# Designing a nanobody against a Streptomyces cysteine-rich CPCC domain-containing protein

Target sequence: MNKDPEYVCRICGFDFEDVATWECGFPQYVICICCGMESGLEDTDLEKVRNYRAEWVANGALWASPRHQPENWDVLAQMANISAGWR

Starting nanobody, numbered sequentially along the chain: QVQLVESGGGSVQAGGSLRLSCAASGRTDDSYVMAWFRQAPGKERENVAVILFFNDSTYYAESVKGRFTISRDNAKNTVYLQMNSLKPEDTAVYYCAAVDLRSLGSGYPDNYQYWGQGTQVTVSS

Predicted complex (target, then binder):
Amino acid sequence: MNKDPEYVCRICGFDFEDVATWECGFPQYVICICCGMESGLEDTDLEKVRNYRAEWVANGALWASPRHQPENWDVLAQMANISAGWR
Amino acid sequence: QVQLVESGGGSVQAGGSLRLSCAASGRTDDSYVMAWFRQAPGKERENVAVILFFNDSTYYAESVKGRFTISRDNAKNTVYLQMNSLKPEDTAVYYCAAVDLRSLGSGYPDNYQYWGQGTQVTVSS
């Protein structure tokens, strides 16, 4: 079991930098401002993560908080932040 | 430039099966997303199924989950929609669509860049 904090959204690769989404294997119930996933809901295993990611992409990869979307946002570069186990 | 051509549509009785094909001309790489949409007369076009070339992850609309399967044959540059247990409500023109994942979130309301001409599927009771 990975006990290190996770700062990167399992779905879309958004880096929260100093806000953990998962800690010691427990969800922190943080809502991703990019893909909208709340840690602990549909990100608890790889199949659920991949299903949510595909749905999010299918709906246009829209930001849950559009004002936070960077200019020239590169979703593929952001998804590169996703650890190998959650790809 | 990607061009998409759908095939495999036709008429079938309820409970039957059809397999649609979408052949892509031009190169698509792992950054691409392909999808099937459908539009019944008088209705808005709706997303049916999506496949991410990144890792072959798939998405299905709730109305088709468990009955339809999207897949691809990378060697033939073709995406398929296997439609089983068809219902009259599945009657529509089915469209194949594609987009480069890097184009998503660019501010356009229509996120798919390439569309086929459509293939008719008719399911009679």
């Amino acid at each position: 079991m990975n006990k290190d904090p996770e700062y990167v959204c399992r779905i879309c690769g958004f880096d929260f930098e100093d806000v953990a989404t998962w800690e010691c294997g427990f969800p922190q119930y943080v809502i991703c401002i990019c893909c909208g996933m709340e840690s602990g809901l549909e990100d608890t295993d790889l199949e659920k993560v991949r299903n949510y990611r595909a749905e999010w992409v299918a709906n246009g990869a829209l930001w849950a908080s559009p004002r936070h979307q960077p200019e020239n946002w590169d979703v593929l570069a952001q998804m590169a932040n996703i650890s190998a186990g959650w790809r | 430039q990607v061009q998409l051509v759908e095939s495999g549509g036709g008429s079938v009785q309820a409970g039957g099966s059809l397999r649609l094909s979408c052949a892509a001309s031009g190169r698509t790489d792992d950054s691409y997303v392909m999808a099937w949409f459908r539009q019944a007369p008088g209705k808005e076009r709706e997303n049916v199924a999506v496949i991410l070339f990144f890792n072959d992850s798939t998405y299905y609309a709730e109305s088709v989950k468990g009955r339809f399967t999207i897949s691809r044959d990378n060697a033939k540059n073709t995406v398929y929609l296997q439609m089983n247990s068809l219902k009259p409500e599945d009657t529509a023109v089915y469209y194949c669509a594609a987009v480069d994942l890097r184009s998503l979130g660019s501010g356009y309301p229509d996120n798919y860049q390439y569309w086929g001409q459509g293939t008719q599927v008719t399911v009679s009771s």

Every structure and binding effect described here is predicted by computation, not measured.

## Ser31→Ala

The binder's Ser31, in CDR1, rests against the target's Leu76. Which way does predicted binding move with alanine here?

Result: Downward, so the starting design remains the current lead. The mutant cannot be placed reliably on the target. The lost hydroxyl may help shape the loop, but the contacts do not say.

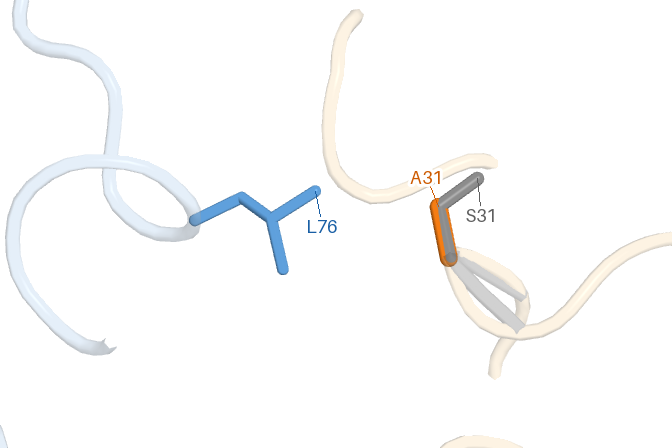
Ser31→Ala laid onto the earlier pose beside the target's Leu76, with the old side chain gray, the new one orange and target residues blue. These views use one predicted model apiece and draw its polar contacts as dashes; only those that persist from model to model count as bonds in the text.

## Leu52→Ile and Asn55→Met

In CDR2, Leu52 lies against the target's Ala54 and Val57, while Asn55 grazes its Arg50, Arg53 and Arg87. Is this double mutant expected to keep, gain or lose binding?

Result: It is likely to gain, and it becomes the current lead. The pose shifts: Ile52 meets the target's Arg53, and Met55 lies along Arg53 and Arg87. The binder's Phe54 reaches target Leu76 and its Lys65 forms a salt bridge with target Glu47, while its Val50 and Tyr59 leave target Ala58. Nonpolar contact with the arginine stems may help, but neither substitution can be credited alone.

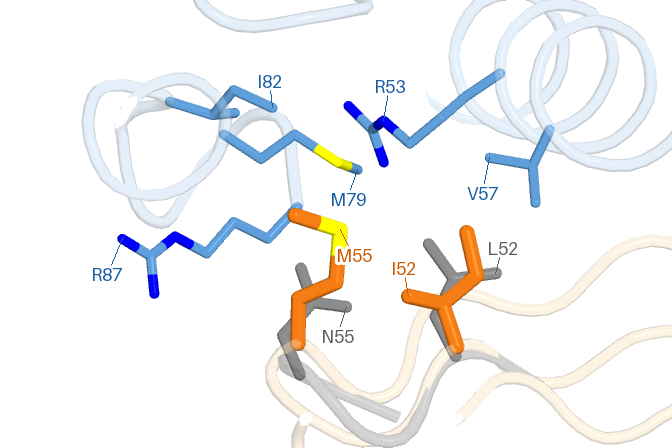
Leu52→Ile and Asn55→Met, with the old binder laid onto the new pose, near the target's Arg53, Val57 and Arg87.

## Phe54→Ala

The binder's Phe54, in CDR2, covers the target's Leu76 and Met79. What would you expect alanine to do to binding strength?

Result: Probably nothing, and the current lead stands. Alanine only brushes Leu76, which suggests that the ring contributes less than its size implies.

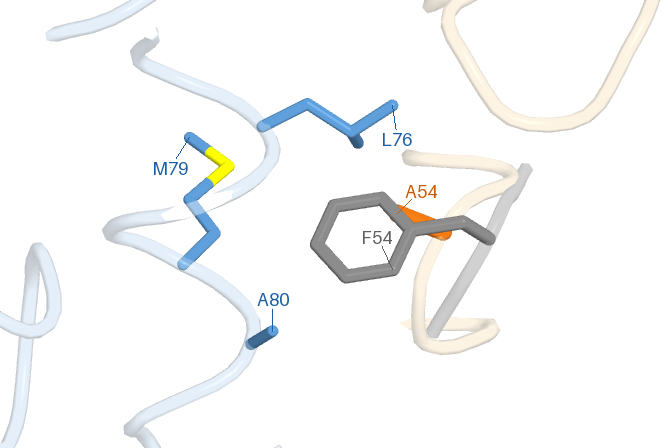
Phe54→Ala beside the target's Leu76, Met79 and Ala80.

## Phe54→Val

Now valine replaces the same ring over the target's Leu76 and Met79. In which direction does predicted binding go?

Result: Nowhere; it stays about flat, and Phe54 is kept. Valine still contacts Leu76, so a smaller nonpolar side chain seems sufficient.

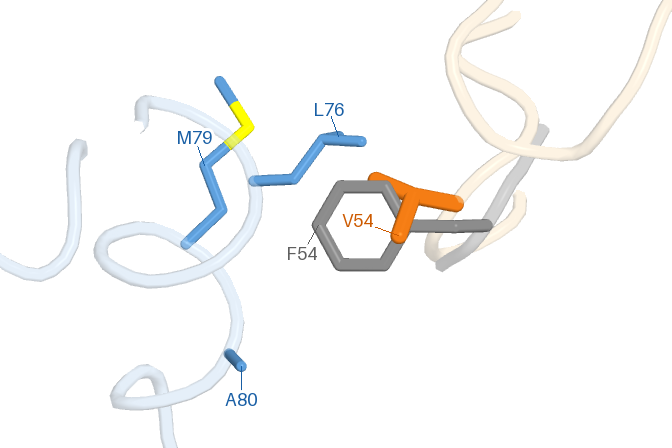
Phe54→Val beside the target's Leu76, Met79 and Ala80.

## Asp56→Phe

Asp56, in CDR2, makes glancing contact with the target's Arg50. Should we expect phenylalanine to keep, gain or lose binding?

Result: It is likely to lose binding, and is dropped. The ring finds no lasting partner, although the binder's Ile52, Tyr59 and Leu101 pick up contacts. Trading a negative charge near an arginine for an unburied ring is a plausible cost.

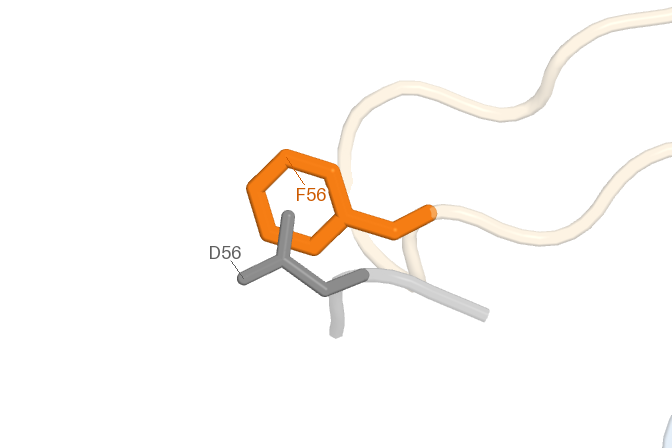
Asp56→Phe, with no target residue near enough to be drawn.

## Thr58→Ala

The binder's Thr58, also in CDR2, just reaches the target's Arg50. What might alanine do to the strength of binding?

Result: Probably little, so the current lead is unchanged. Alanine brushes Arg50 too. The binder's Tyr59 gains a hydrogen bond to target Glu55 and its Leu101 leaves target Leu76, so small shifts elsewhere may cancel out.

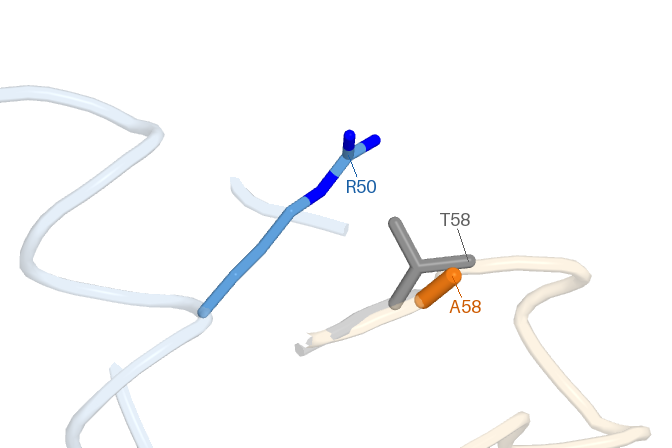
Thr58→Ala next to the target's Arg50.

## Ser57→Lys

The binder's Ser57, in CDR2, hydrogen-bonds to the target's Arg53. Where does lysine send predicted binding?

Result: Sharply downward, and the mutant is set aside. No dependable pose emerges. A long, positive side chain probably both crowds and repels the target's nearby arginines.

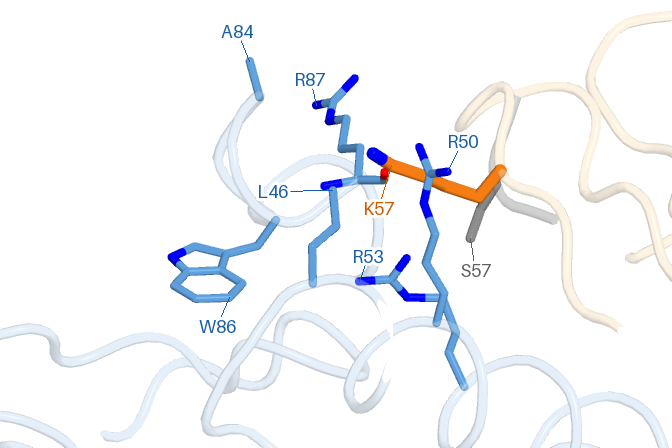
Ser57→Lys laid onto the earlier pose, near target residues including Arg50, Arg53 and Arg87.

## Phe54→Asp

We return to the binder's Phe54, against the target's Leu76 and Met79. Is an aspartate mutant predicted to keep, gain or lose binding?

Result: It is likely to lose binding, so phenylalanine stays. Aspartate forms a salt bridge with the target's Arg87 but gives up the nonpolar contacts. Since alanine and valine are tolerated, the likely penalty is a charge beside a hydrophobic patch, more than the missing bulk.

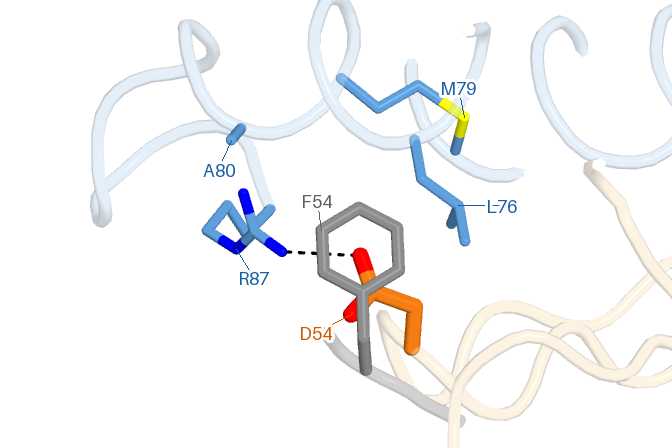
Phe54→Asp among the target's Leu76, Met79, Ala80 and Arg87.

## Tyr112→Trp

Tyr112, in CDR3, leans on the target's Ala58. What effect on binding would you expect from tryptophan?

Result: It probably strengthens binding, and this mutant becomes the current lead. Trp112 keeps the contact and adds a hydrogen bond to the Ala58 backbone. Its indole seems suited to this helix end, offering both a broad face and an NH donor.

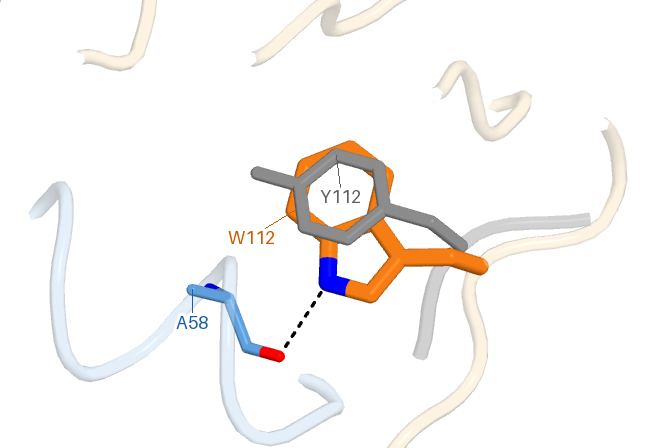
Tyr112→Trp against the target's Ala58.

## Ser57→Asp

In the current lead, the binder's Ser57 only skims the target's Arg50 and Arg53. Which way does predicted binding move with aspartate?

Result: Downward, and serine is retained. Asp57 forms salt bridges with both arginines, while the binder's Lys65 loses its bridge to target Glu47. These contacts do not clearly explain the decline. With lysine also disfavored, the position may prefer a small, neutral residue.

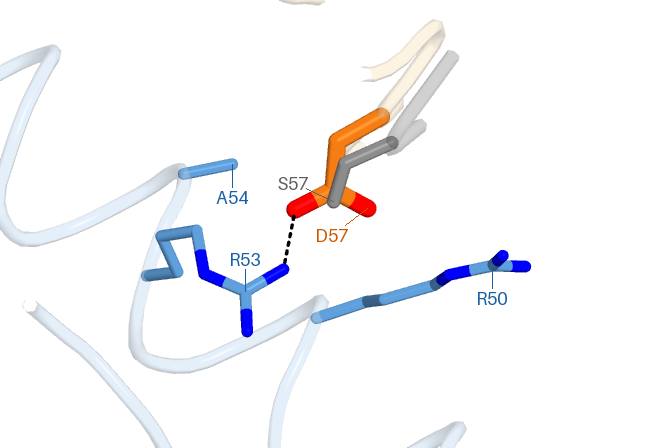
Ser57→Asp near the target's Arg50, Arg53 and Ala54.

## Met55→Asp

The binder's Met55 lies against the target's Arg53, Met79 and Arg87. Is aspartate expected to keep, gain or lose binding here?

Result: It is likely to gain, giving a new current lead. Asp55 forms salt bridges with the target's Arg50 and Arg53, hydrogen-bonds through its backbone to Arg50, and still touches Arg87. The binder's Val50 and Ile52 regain contact with the target's helix at Ala54, Val57 and Ala58, although the Lys65 salt bridge and a backbone hydrogen bond from binder Gly105 disappear. A negative charge at this particular spot appears to complement the arginine cluster.

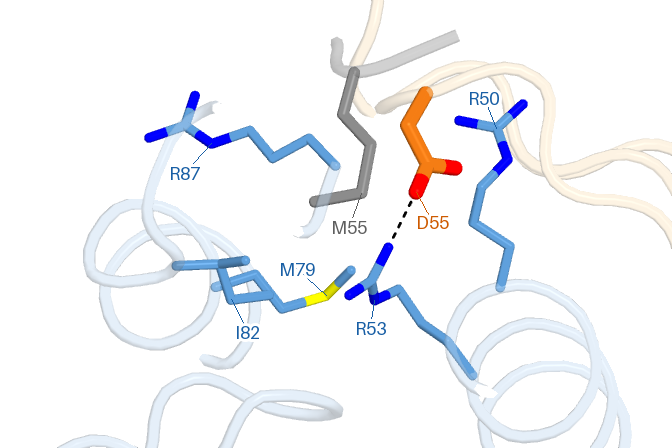
Met55→Asp among target residues including Arg50, Arg53 and Arg87.

## Tyr108→Lys

Tyr108, in CDR3, has only a slight contact with the target's Leu62. What would lysine be expected to do to binding?

Result: Probably strengthen it, and the substitution joins the current lead. Lys108 merely grazes the target's Asn59, Gly60 and Leu62. The binder's Trp112 settles against target Ala58, while its Leu101 and Pro109 each lose a contact. The contacts offer no clear reason for the gain.

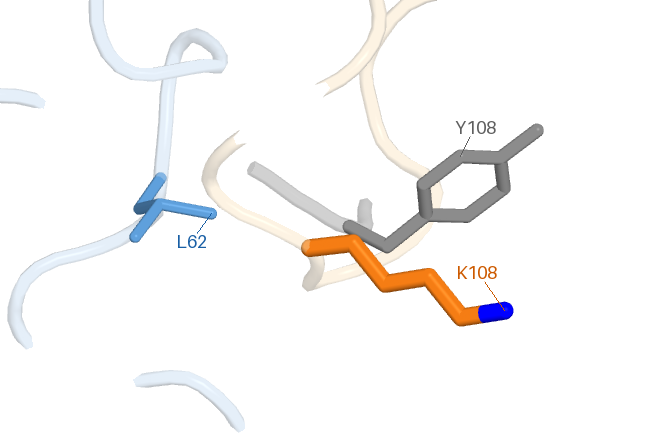
Tyr108→Lys near the target's Leu62.

## Asn111→Pro

Asn111, in CDR3, brushes the target's Gly60. In which direction does proline move predicted binding?

Result: It stays about level, so Asn111 remains. Proline nestles against the target's Ala58 and Gly60, but this extra contact at the rim apparently adds little.

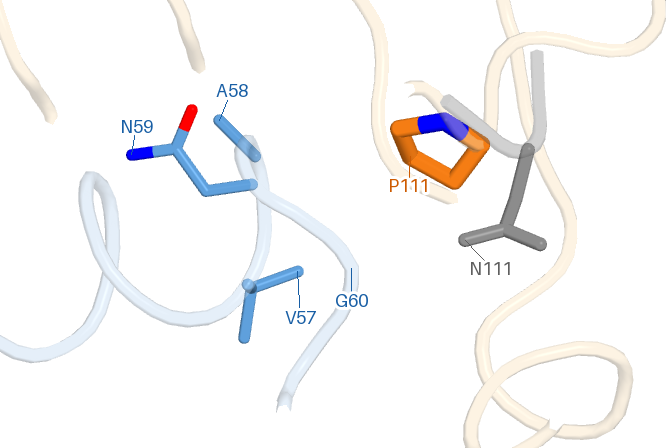
Asn111→Pro beside the target's Val57, Ala58, Asn59 and Gly60.

## Phe54→Leu

The binder's Phe54 now touches the target's Leu76, Met79 and Arg87. Should a leucine mutant be predicted to keep, gain or lose binding?

Result: It is likely to keep it, and the current lead holds. Leucine preserves the Leu76 and Met79 contacts, and the binder trades a hydrogen bond from Asp56 for one from Ser57. Again, nonpolar character seems to matter more than shape.

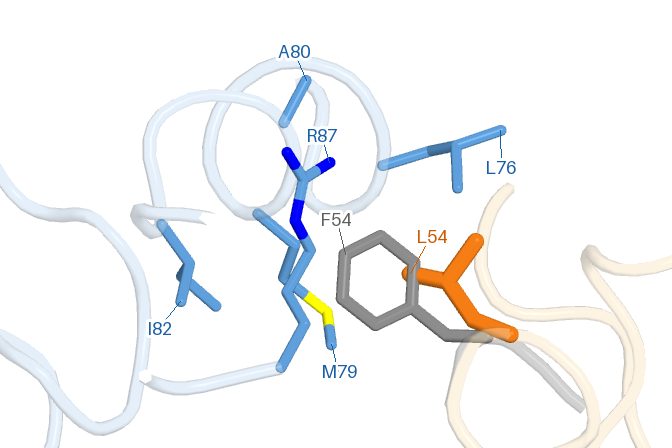
Phe54→Leu near target residues including Leu76, Met79 and Arg87.

## Trp112→Tyr

The binder's Trp112 sits against the target's Ala58. With the substitutions at 55 and 108 in place, what might restoring tyrosine do to binding?

Result: Probably weaken it, so tryptophan stays. Tyr112 makes no persistent contact with the target, and several CDR2 contacts rearrange. Tryptophan is thus favored in both backgrounds, perhaps because its larger ring reaches Ala58 more reliably.

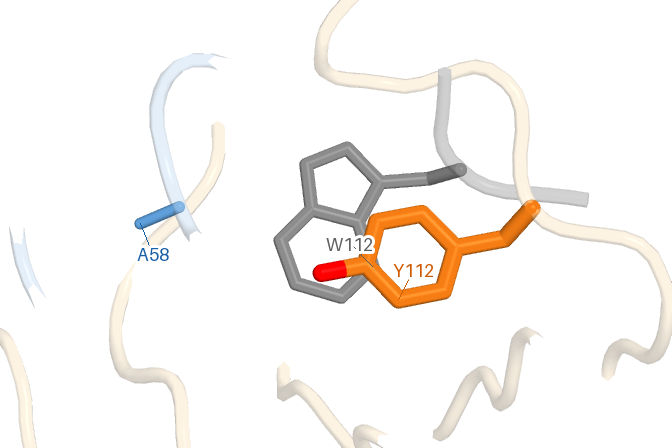
Trp112→Tyr beside the target's Ala58.

## Ile52→Val and Leu101→Asp

Ile52, in CDR2, contacts the target's Arg53, Ala54 and Val57, and Leu101, in CDR3, contacts its Val57 and Met79. Which way does predicted binding move when both are replaced?

Result: Steeply downward, and neither substitution is kept. The mutant has no trustworthy pose. Burying aspartate against nonpolar residues is a plausible cause, but the shorter valine may contribute, and this mutant cannot separate them.

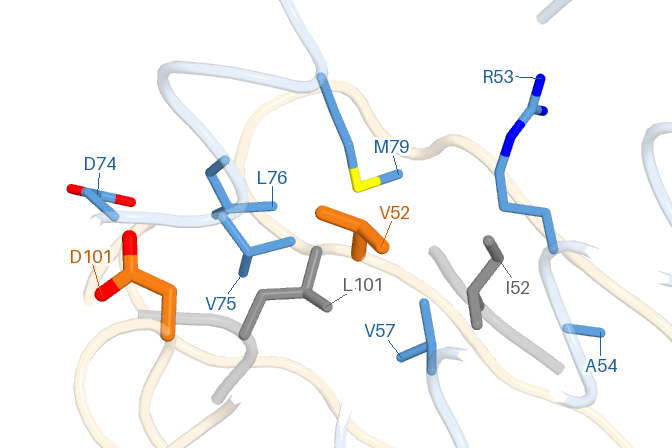
Ile52→Val and Leu101→Asp near target residues including Arg53, Ala54, Val57 and Met79.

## The best design and what the target wants

The overall best carries Leu52→Ile, Asn55→Asp (by way of methionine), Tyr108→Lys and Tyr112→Trp. It is predicted to bind far better than the starting design, with a confidently modelled interface.

Final sequence: QVQLVESGGGSVQAGGSLRLSCAASGRTDDSYVMAWFRQAPGKERENVAVIIFFDDSTYYAESVKGRFTISRDNAKNTVYLQMNSLKPEDTAVYYCAAVDLRSLGSGKPDNWQYWGQGTQVTVSS

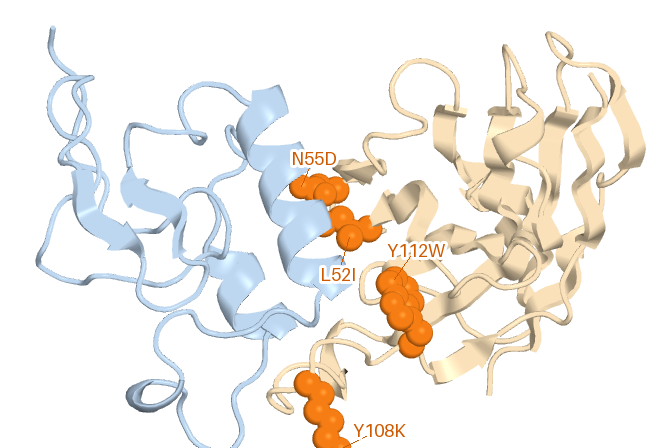
The final complex, with the target pale blue, the binder pale orange and side chains that differ from the start as orange spheres.

The predictions favor nonpolar cover for the target's Ala54, Val57, Ala58, Leu76 and Met79. The binder supplies it through Val33, Val50, Ile52, Phe54, Tyr59 and Leu101, with position 54 accepting several nonpolar sizes. In CDR3, Arg102 and Leu104 add contacts, and the Gly105 backbone hydrogen-bonds to target Gln69. Tryptophan is preferred at binder position 112, against target Ala58, and lysine over tyrosine at 108, for unclear reasons.

Facing the target's Arg50, Arg53 and Arg87, the predictions favor aspartate at binder positions 55 and 56 and a small, neutral serine at 57. They disfavor alanine at 31, aspartate at 54, phenylalanine at 56, either charge at 57, and valine at 52 combined with aspartate at 101. A new salt bridge is not enough in itself: aspartate forms one at binder positions 54, 55 and 57, yet improves predicted binding only at 55.